Binder substitutions against a bacterial LCCL domain-containing protein

The target is a bacterial LCCL domain-containing protein.

Target sequence: MKVVQDLIAYFDRRGKLSRRQLKKLLDQNSVASEAPPNMHGLCEKIGAVYYFRITGVIEGQLWGTDIYSGDSALGAAAVHVGLLKPGKTGIFRVTVVTPPEKFPGTERNGVTSTEYGSYQYAWQLAAV

Starting minibinder: HLMIEPMKLSENDYLAFVIYEDEKGNHHELFIGIEMEGDDAYIYRVDRKKGEEAMEEYFEREAQ

Every structure and effect on binding described here is a computer prediction, not a measurement.

The starting design is the first parent, and the first mutant carries Y44->D. Binder Y44, on strand 4, lies against target R14. Predicted affinity falls, and the parent stays. The mutant cannot be placed reliably on the target, but the result suggests that an opposite charge is no substitute for a broad side chain beside this arginine.

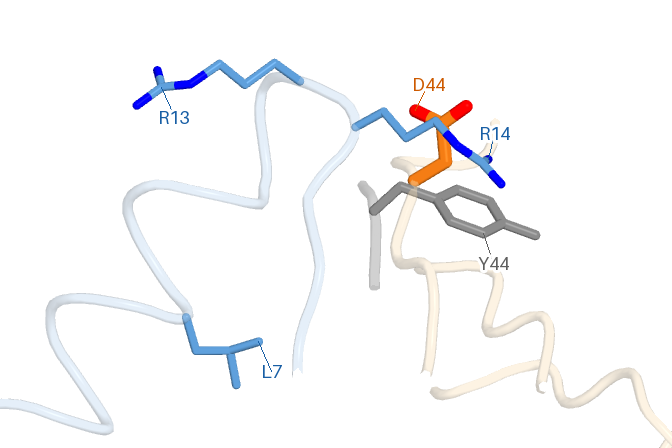
Y44->D near target L7, R13 and R14, with the old side chain gray, the new one orange and target residues blue. The close-ups each come from a single predicted structure, whose polar contacts are dashed; the text counts only contacts that most of the models share.

Y20->L changes a strand 2 tyrosine that touches V4, Q5 and I8 on a target helix and hydrogen-bonds to Q5. The mutant ranks far higher and becomes the parent. The binder shifts, with L20 meeting target V4, L7 and N29. Binder I4 gains a backbone hydrogen bond to target A32 and packing against A32 and S33, while binder L2 and M3 lose contacts. The smaller leucine probably lets the binder settle better against this largely nonpolar patch.

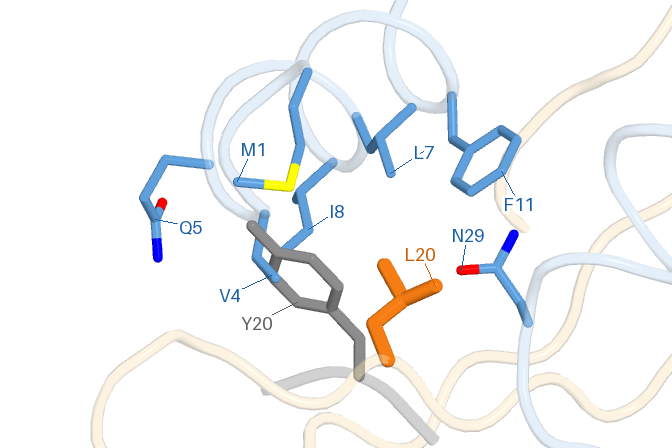
Y20->L among target V4, Q5, L7, I8 and N29.

P6->M comes together with D40->Y. The loop proline rests on target L26, and D40, on strand 4, forms a salt bridge with target K16. The calculation strongly disfavors the pair, which is dropped. No dependable pose emerges. Either a looser loop or the lost charge pair could be responsible.

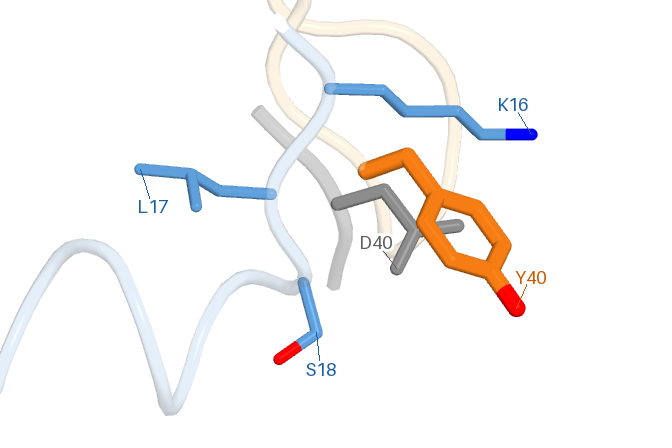
D40->Y beside target K16, L17 and S18.

I19->L and E29->S alter two neighbors of target Y51. Binder I19, on strand 2, also touches target S30 and V31, while E29, on strand 3, hydrogen-bonds to Y51 and pairs with target R93. By the model, this mutant is much less likely to bind, and it is set aside. Its placement is uncertain. Serine cannot keep the salt bridge, though leucine's different branching may also matter.

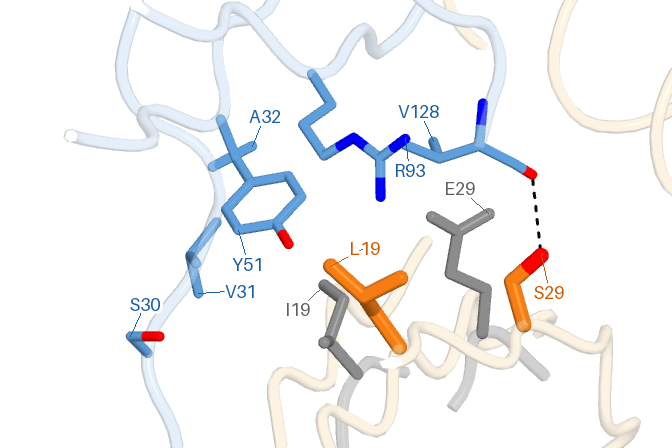
I19->L and E29->S with target S30, V31, Y51 and R93.

L2->M and E52->R act on the N-terminal loop and the helix. Binder L2 only grazes target A32, S33 and E34, and E52 scarcely reaches target V128. The pair is computed to be favorable, and both substitutions enter the parent. M2 makes a backbone hydrogen bond with target E34, and R52 bonds to the backbone of V128. Arginine plausibly suits the exposed oxygens at the end of the target chain, but either substitution could supply the gain.

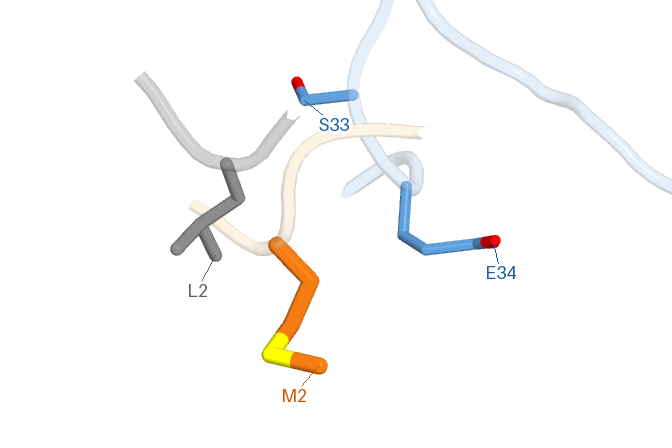
L2->M next to target S33 and E34.

The next mutant combines F17->P with E60->L. On strand 2, F17 sits against target Y51, I91 and V128, while helix residue E60 forms a salt bridge with target K88. Predicted affinity falls steeply, and neither is kept. The model finds no convincing arrangement. Proline removes an aromatic ring and a backbone hydrogen-bond donor, and leucine removes a charge, so both are plausible causes.

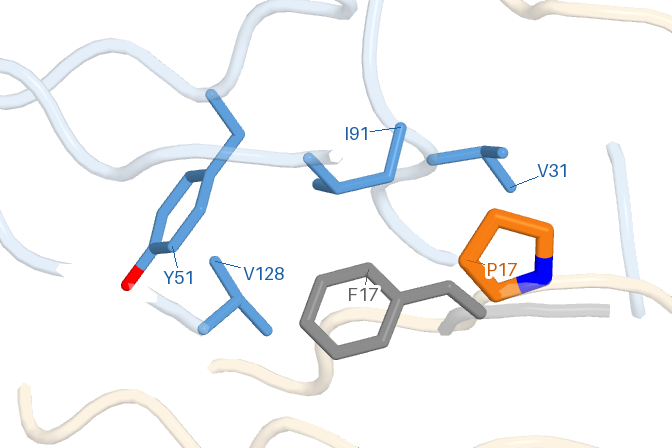
F17->P facing target V31, Y51, I91 and V128.

I19->F and E29->P replace the isoleucine lying along target S30, V31 and Y51 and the glutamate bonded to target Y51 and R93. The mutant ranks far below the parent and is discarded. Both new residues touch Y51, but the backbone bond to S30, the V31 contact and both polar links of the glutamate disappear. Excess bulk at 19 or a proline-distorted strand could add to those losses.

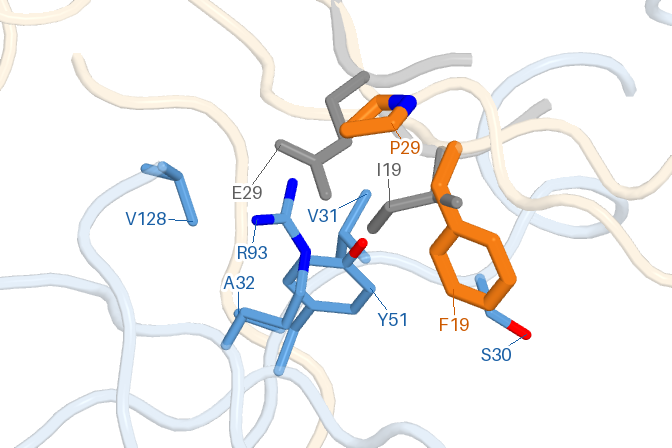
I19->F and E29->P around target S30, V31, Y51 and R93.

In R45->Q, the original strand 4 arginine makes a salt bridge with target D12 and a backbone hydrogen bond with target F11. The substitution is computed to be unfavorable, so arginine stays. Glutamine preserves the backbone bond but loses the salt bridge, which points to the positive charge as the useful feature.

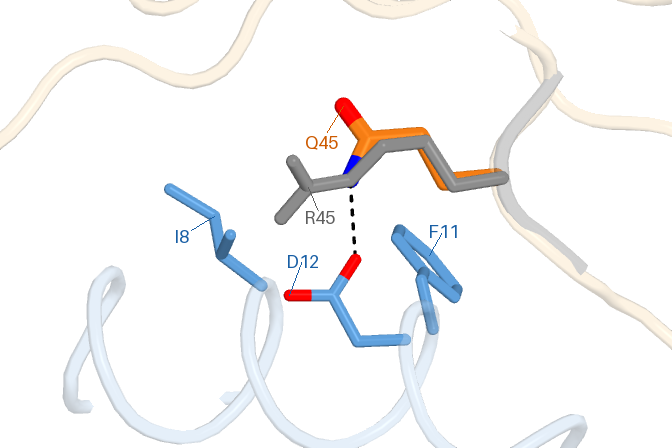
R45->Q near target I8, F11 and D12.

R48->G removes a helix arginine that bonds to the backbone of target V128 but lies close to the like charge of target R93. The mutant ranks lower and is not retained. Glycine makes no lasting contact. Losing the hydrogen bond, perhaps along with some helix stability, seems to outweigh any relief from repulsion.

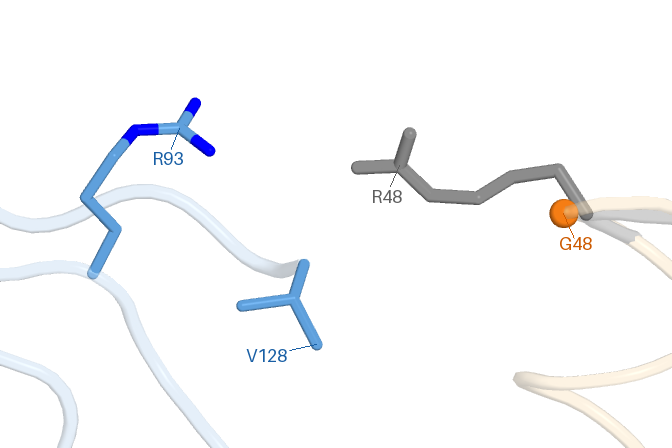
R48->G with target R93 and V128.

R52->E and F59->R both lie in the helix. R52 bonds to the backbone of target V128, and F59 covers target R53, T89, G90 and I91. The calculation heavily disfavors this mutant, leaving the parent unchanged. There is no trustworthy pose, but glutamate cannot donate the old hydrogen bond, and arginine at 59 would presumably bring positive charge close to target R53.

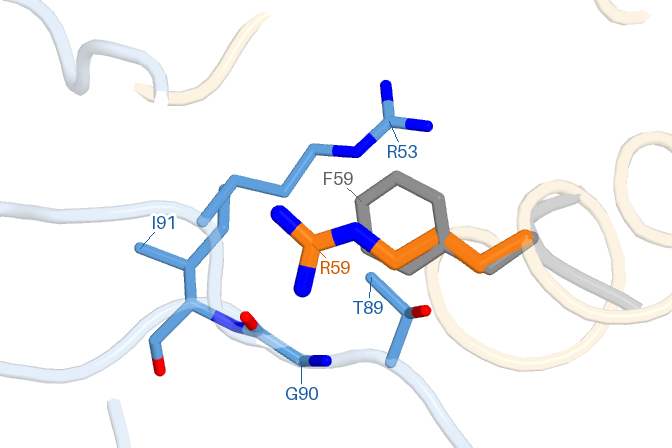
F59->R, with the mutant laid onto the parent's pose, near target R53, T89, G90 and I91.

Another mutant joins I4->L to F59->R. Loop residue I4 touches target A32, S33 and R53, and F59 spans R53 and the target strand from T89 to I91. Predicted affinity drops sharply, and the pair is rejected. L4 keeps its predecessor's contacts and adds target E34, whereas R59 retains only T89. Lost aromatic packing is the likelier cause, although it is not isolated here.

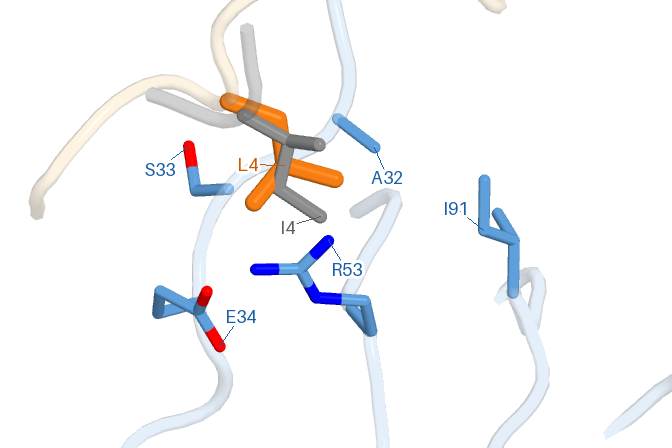
I4->L among target A32, S33, E34, R53 and I91.

Y42->H shrinks a strand 4 ring that lies against target R14 and K16. The mutant is less likely to bind, by the model, and tyrosine remains. H42 touches only K16. Elsewhere, binder M36 and M55 gain contacts, but I4 loses its backbone bond to target A32 and some packing, so the cost may come from changes spread across the interface.

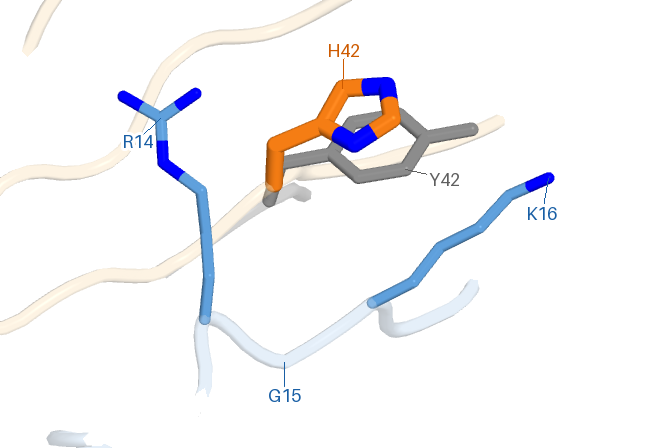
Y42->H beside target R14, G15 and K16.

H27->L is paired with Y44->L. On strand 3, H27 touches target V49 and hydrogen-bonds to target Y51, while Y44 leans on target R14. The pair ranks lower and is left behind. L27 meets V49 and Y51 without the hydrogen bond, and L44 reaches target D12, R13 and R14. These contacts do not clearly explain the result.

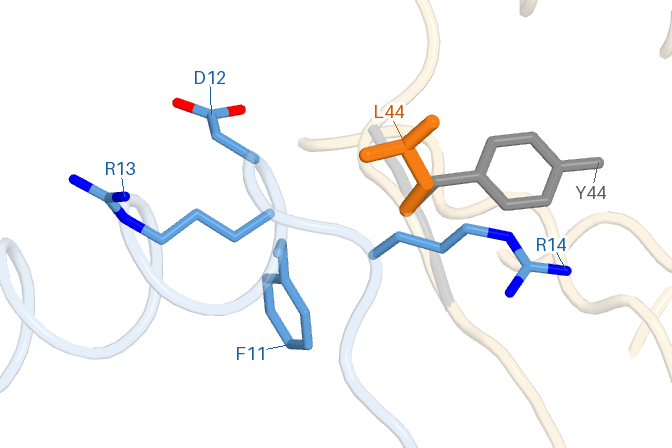
Y44->L alongside target F11, D12, R13 and R14.

M3->F and F59->N replace a loop methionine on target V31 and the helix ring over target R53, T89, G90 and I91. The combination is computed to be highly unfavorable, and the parent stands. F3 touches target S30 and V31, but N59 has no stable partner, and binder I4 loses its backbone bond to target A32. A short polar side chain probably cannot cover the phenylalanine's patch, though F3 may also disturb the loop.

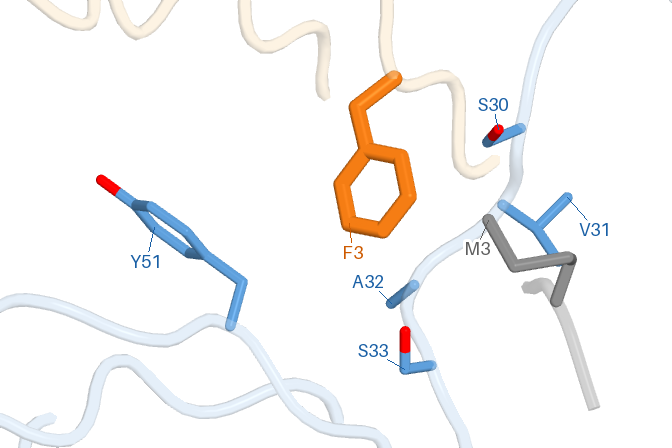
M3->F, with the parent laid onto the mutant's pose, near target S30, V31, A32, S33 and Y51.

P6->V exchanges the loop proline that contacts target L26. Predicted affinity falls a long way, so proline is kept. Valine still reaches L26, and binder H27 and H28 gain contacts, but I4 comes away from target A32 and S33. Proline's value may therefore lie more in shaping the loop than in touching the target.

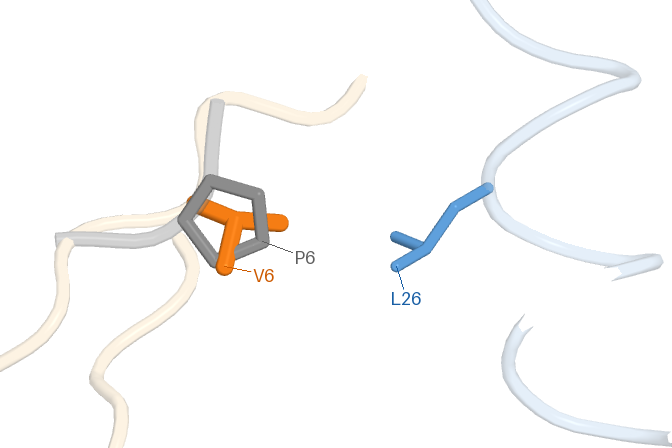
P6->V next to target L26.

A41->S arrives with E62->D. On strand 4, A41 pairs backbones with target L17 and touches target L22, while helix residue E62 forms a salt bridge with target R53. The calculation disfavors the mutant, which goes no further. Serine adds a hydrogen bond to the L17 backbone but gives up L22, and aspartate holds no steady contact. Added polarity at 41 or shorter reach at 62 could account for this.

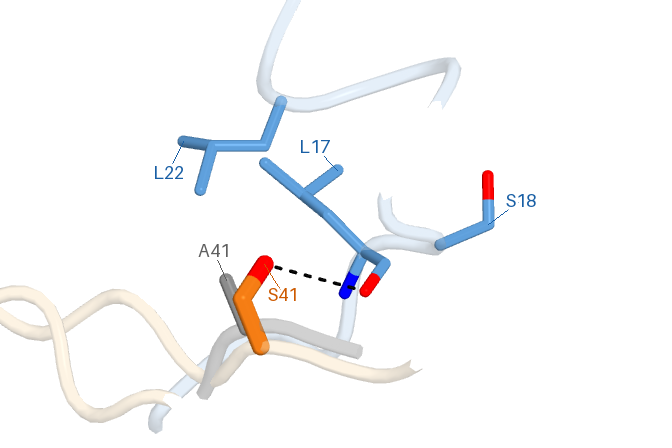
A41->S near target L17, S18 and L22.

F59->R and E62->L change two helix residues that meet target R53. F59 lies over it and target T89, G90 and I91, and E62 pairs with its charge. The mutant ranks much lower and is not adopted. Its position on the target is unresolved. Adding a positive charge while removing a negative one probably suits the area around R53 poorly, as does losing the ring.

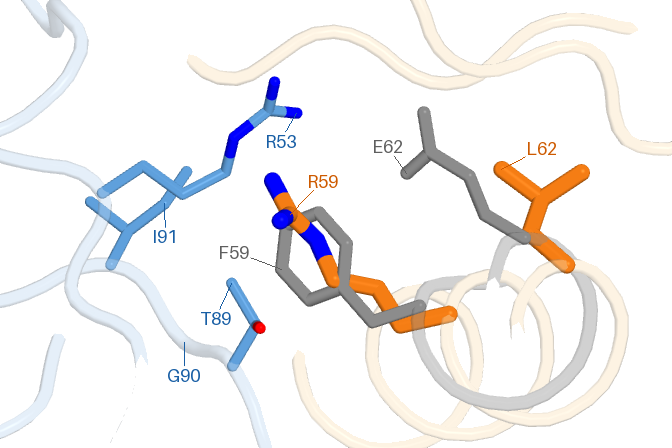
F59->R and E62->L with target R53, T89, G90 and I91.

I19->V is combined with H27->P. Binder I19 pairs backbones with target S30 and touches V31 and Y51, while H27 contacts target V49 and hydrogen-bonds to Y51. Predicted affinity rises greatly, making this mutant the parent. V19 keeps V31 and Y51 but now bonds to the backbone of target N29, and P27 merely brushes Y51. Binder F31 and I34 gain target V128 and L26, respectively, while P6, L30 and Y42 lose some packing. The compact valine may let the strand sit better, or proline may favorably stiffen the neighboring strand, but their effects cannot be separated.

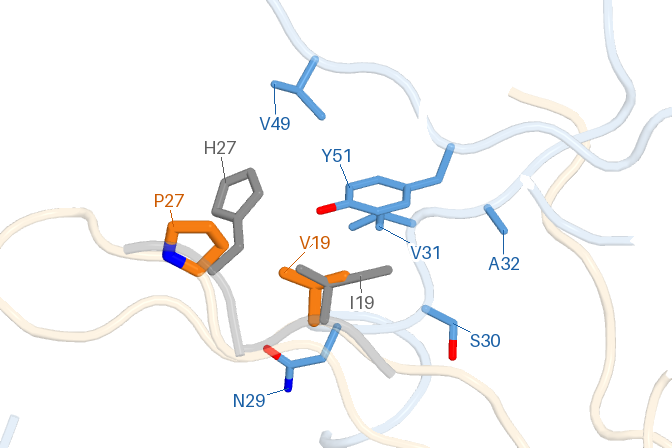
I19->V and H27->P among target N29, S30, V31, V49 and Y51.

D22->Y replaces a strand 2 aspartate that touches target V4. The substitution is computed to be unfavorable, and aspartate stays. Tyrosine finds no consistent partner, and packing rearranges elsewhere, with binder L30 moving from target I8 to F11 and binder I34 leaving target L26. The large ring may fit poorly at this edge.

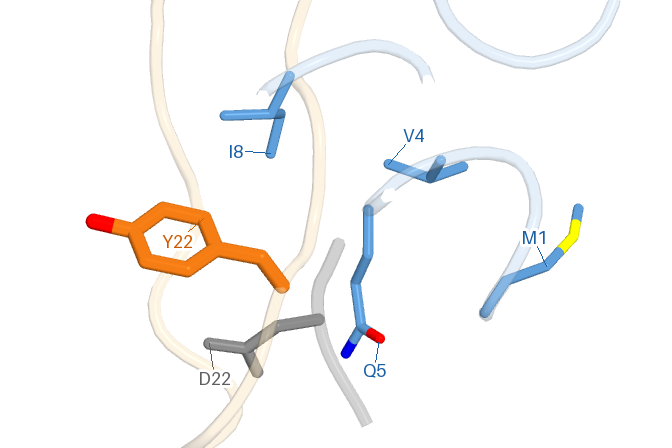
D22->Y beside target M1, V4, Q5 and I8.

The best design overall carries L2->M, I19->V, Y20->L, H27->P and E52->R. It ranks far above the start, and its interface is predicted with confidence.

Its sequence: HMMIEPMKLSENDYLAFVVLEDEKGNPHELFIGIEMEGDDAYIYRVDRKKGREAMEEYFEREAQ

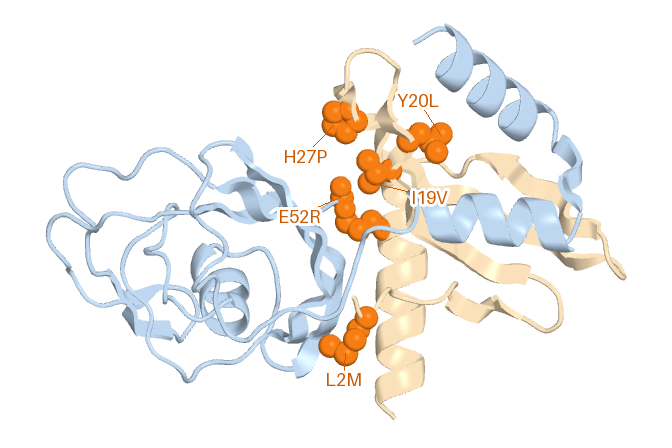
The whole final complex, with the target pale blue, the binder pale orange and side chains that differ from the start as orange spheres.

For this target, the predictions favor backbone pairing supported by well-fitted nonpolar side chains. Binder positions 2, 4 and 19 bond to the target backbone between N29 and E34, and positions 39, 41 and 43 do so between G15 and R19. Leucine at binder position 20, against target V4 and L7, is the clearest single gain. Binder V19 with P27, and M2 with R52, are supported only as pairs. The preferred designs also keep aromatic rings at 17 and 59, around target I91, and tyrosines at 42 and 44, along target K16 and R14.

Around that packing, the calculations favor complementary charges: binder R45 with target D12 and, less certainly, binder E29, D40 and E60 with target R93, K16 and K88. Arginine at 48 and proline at 6 are also worth keeping. The predictions argue against polar replacements for binder F59, a bulky ring at 22, and the combinations that put proline at 17 or 29 or leucine or phenylalanine at 19.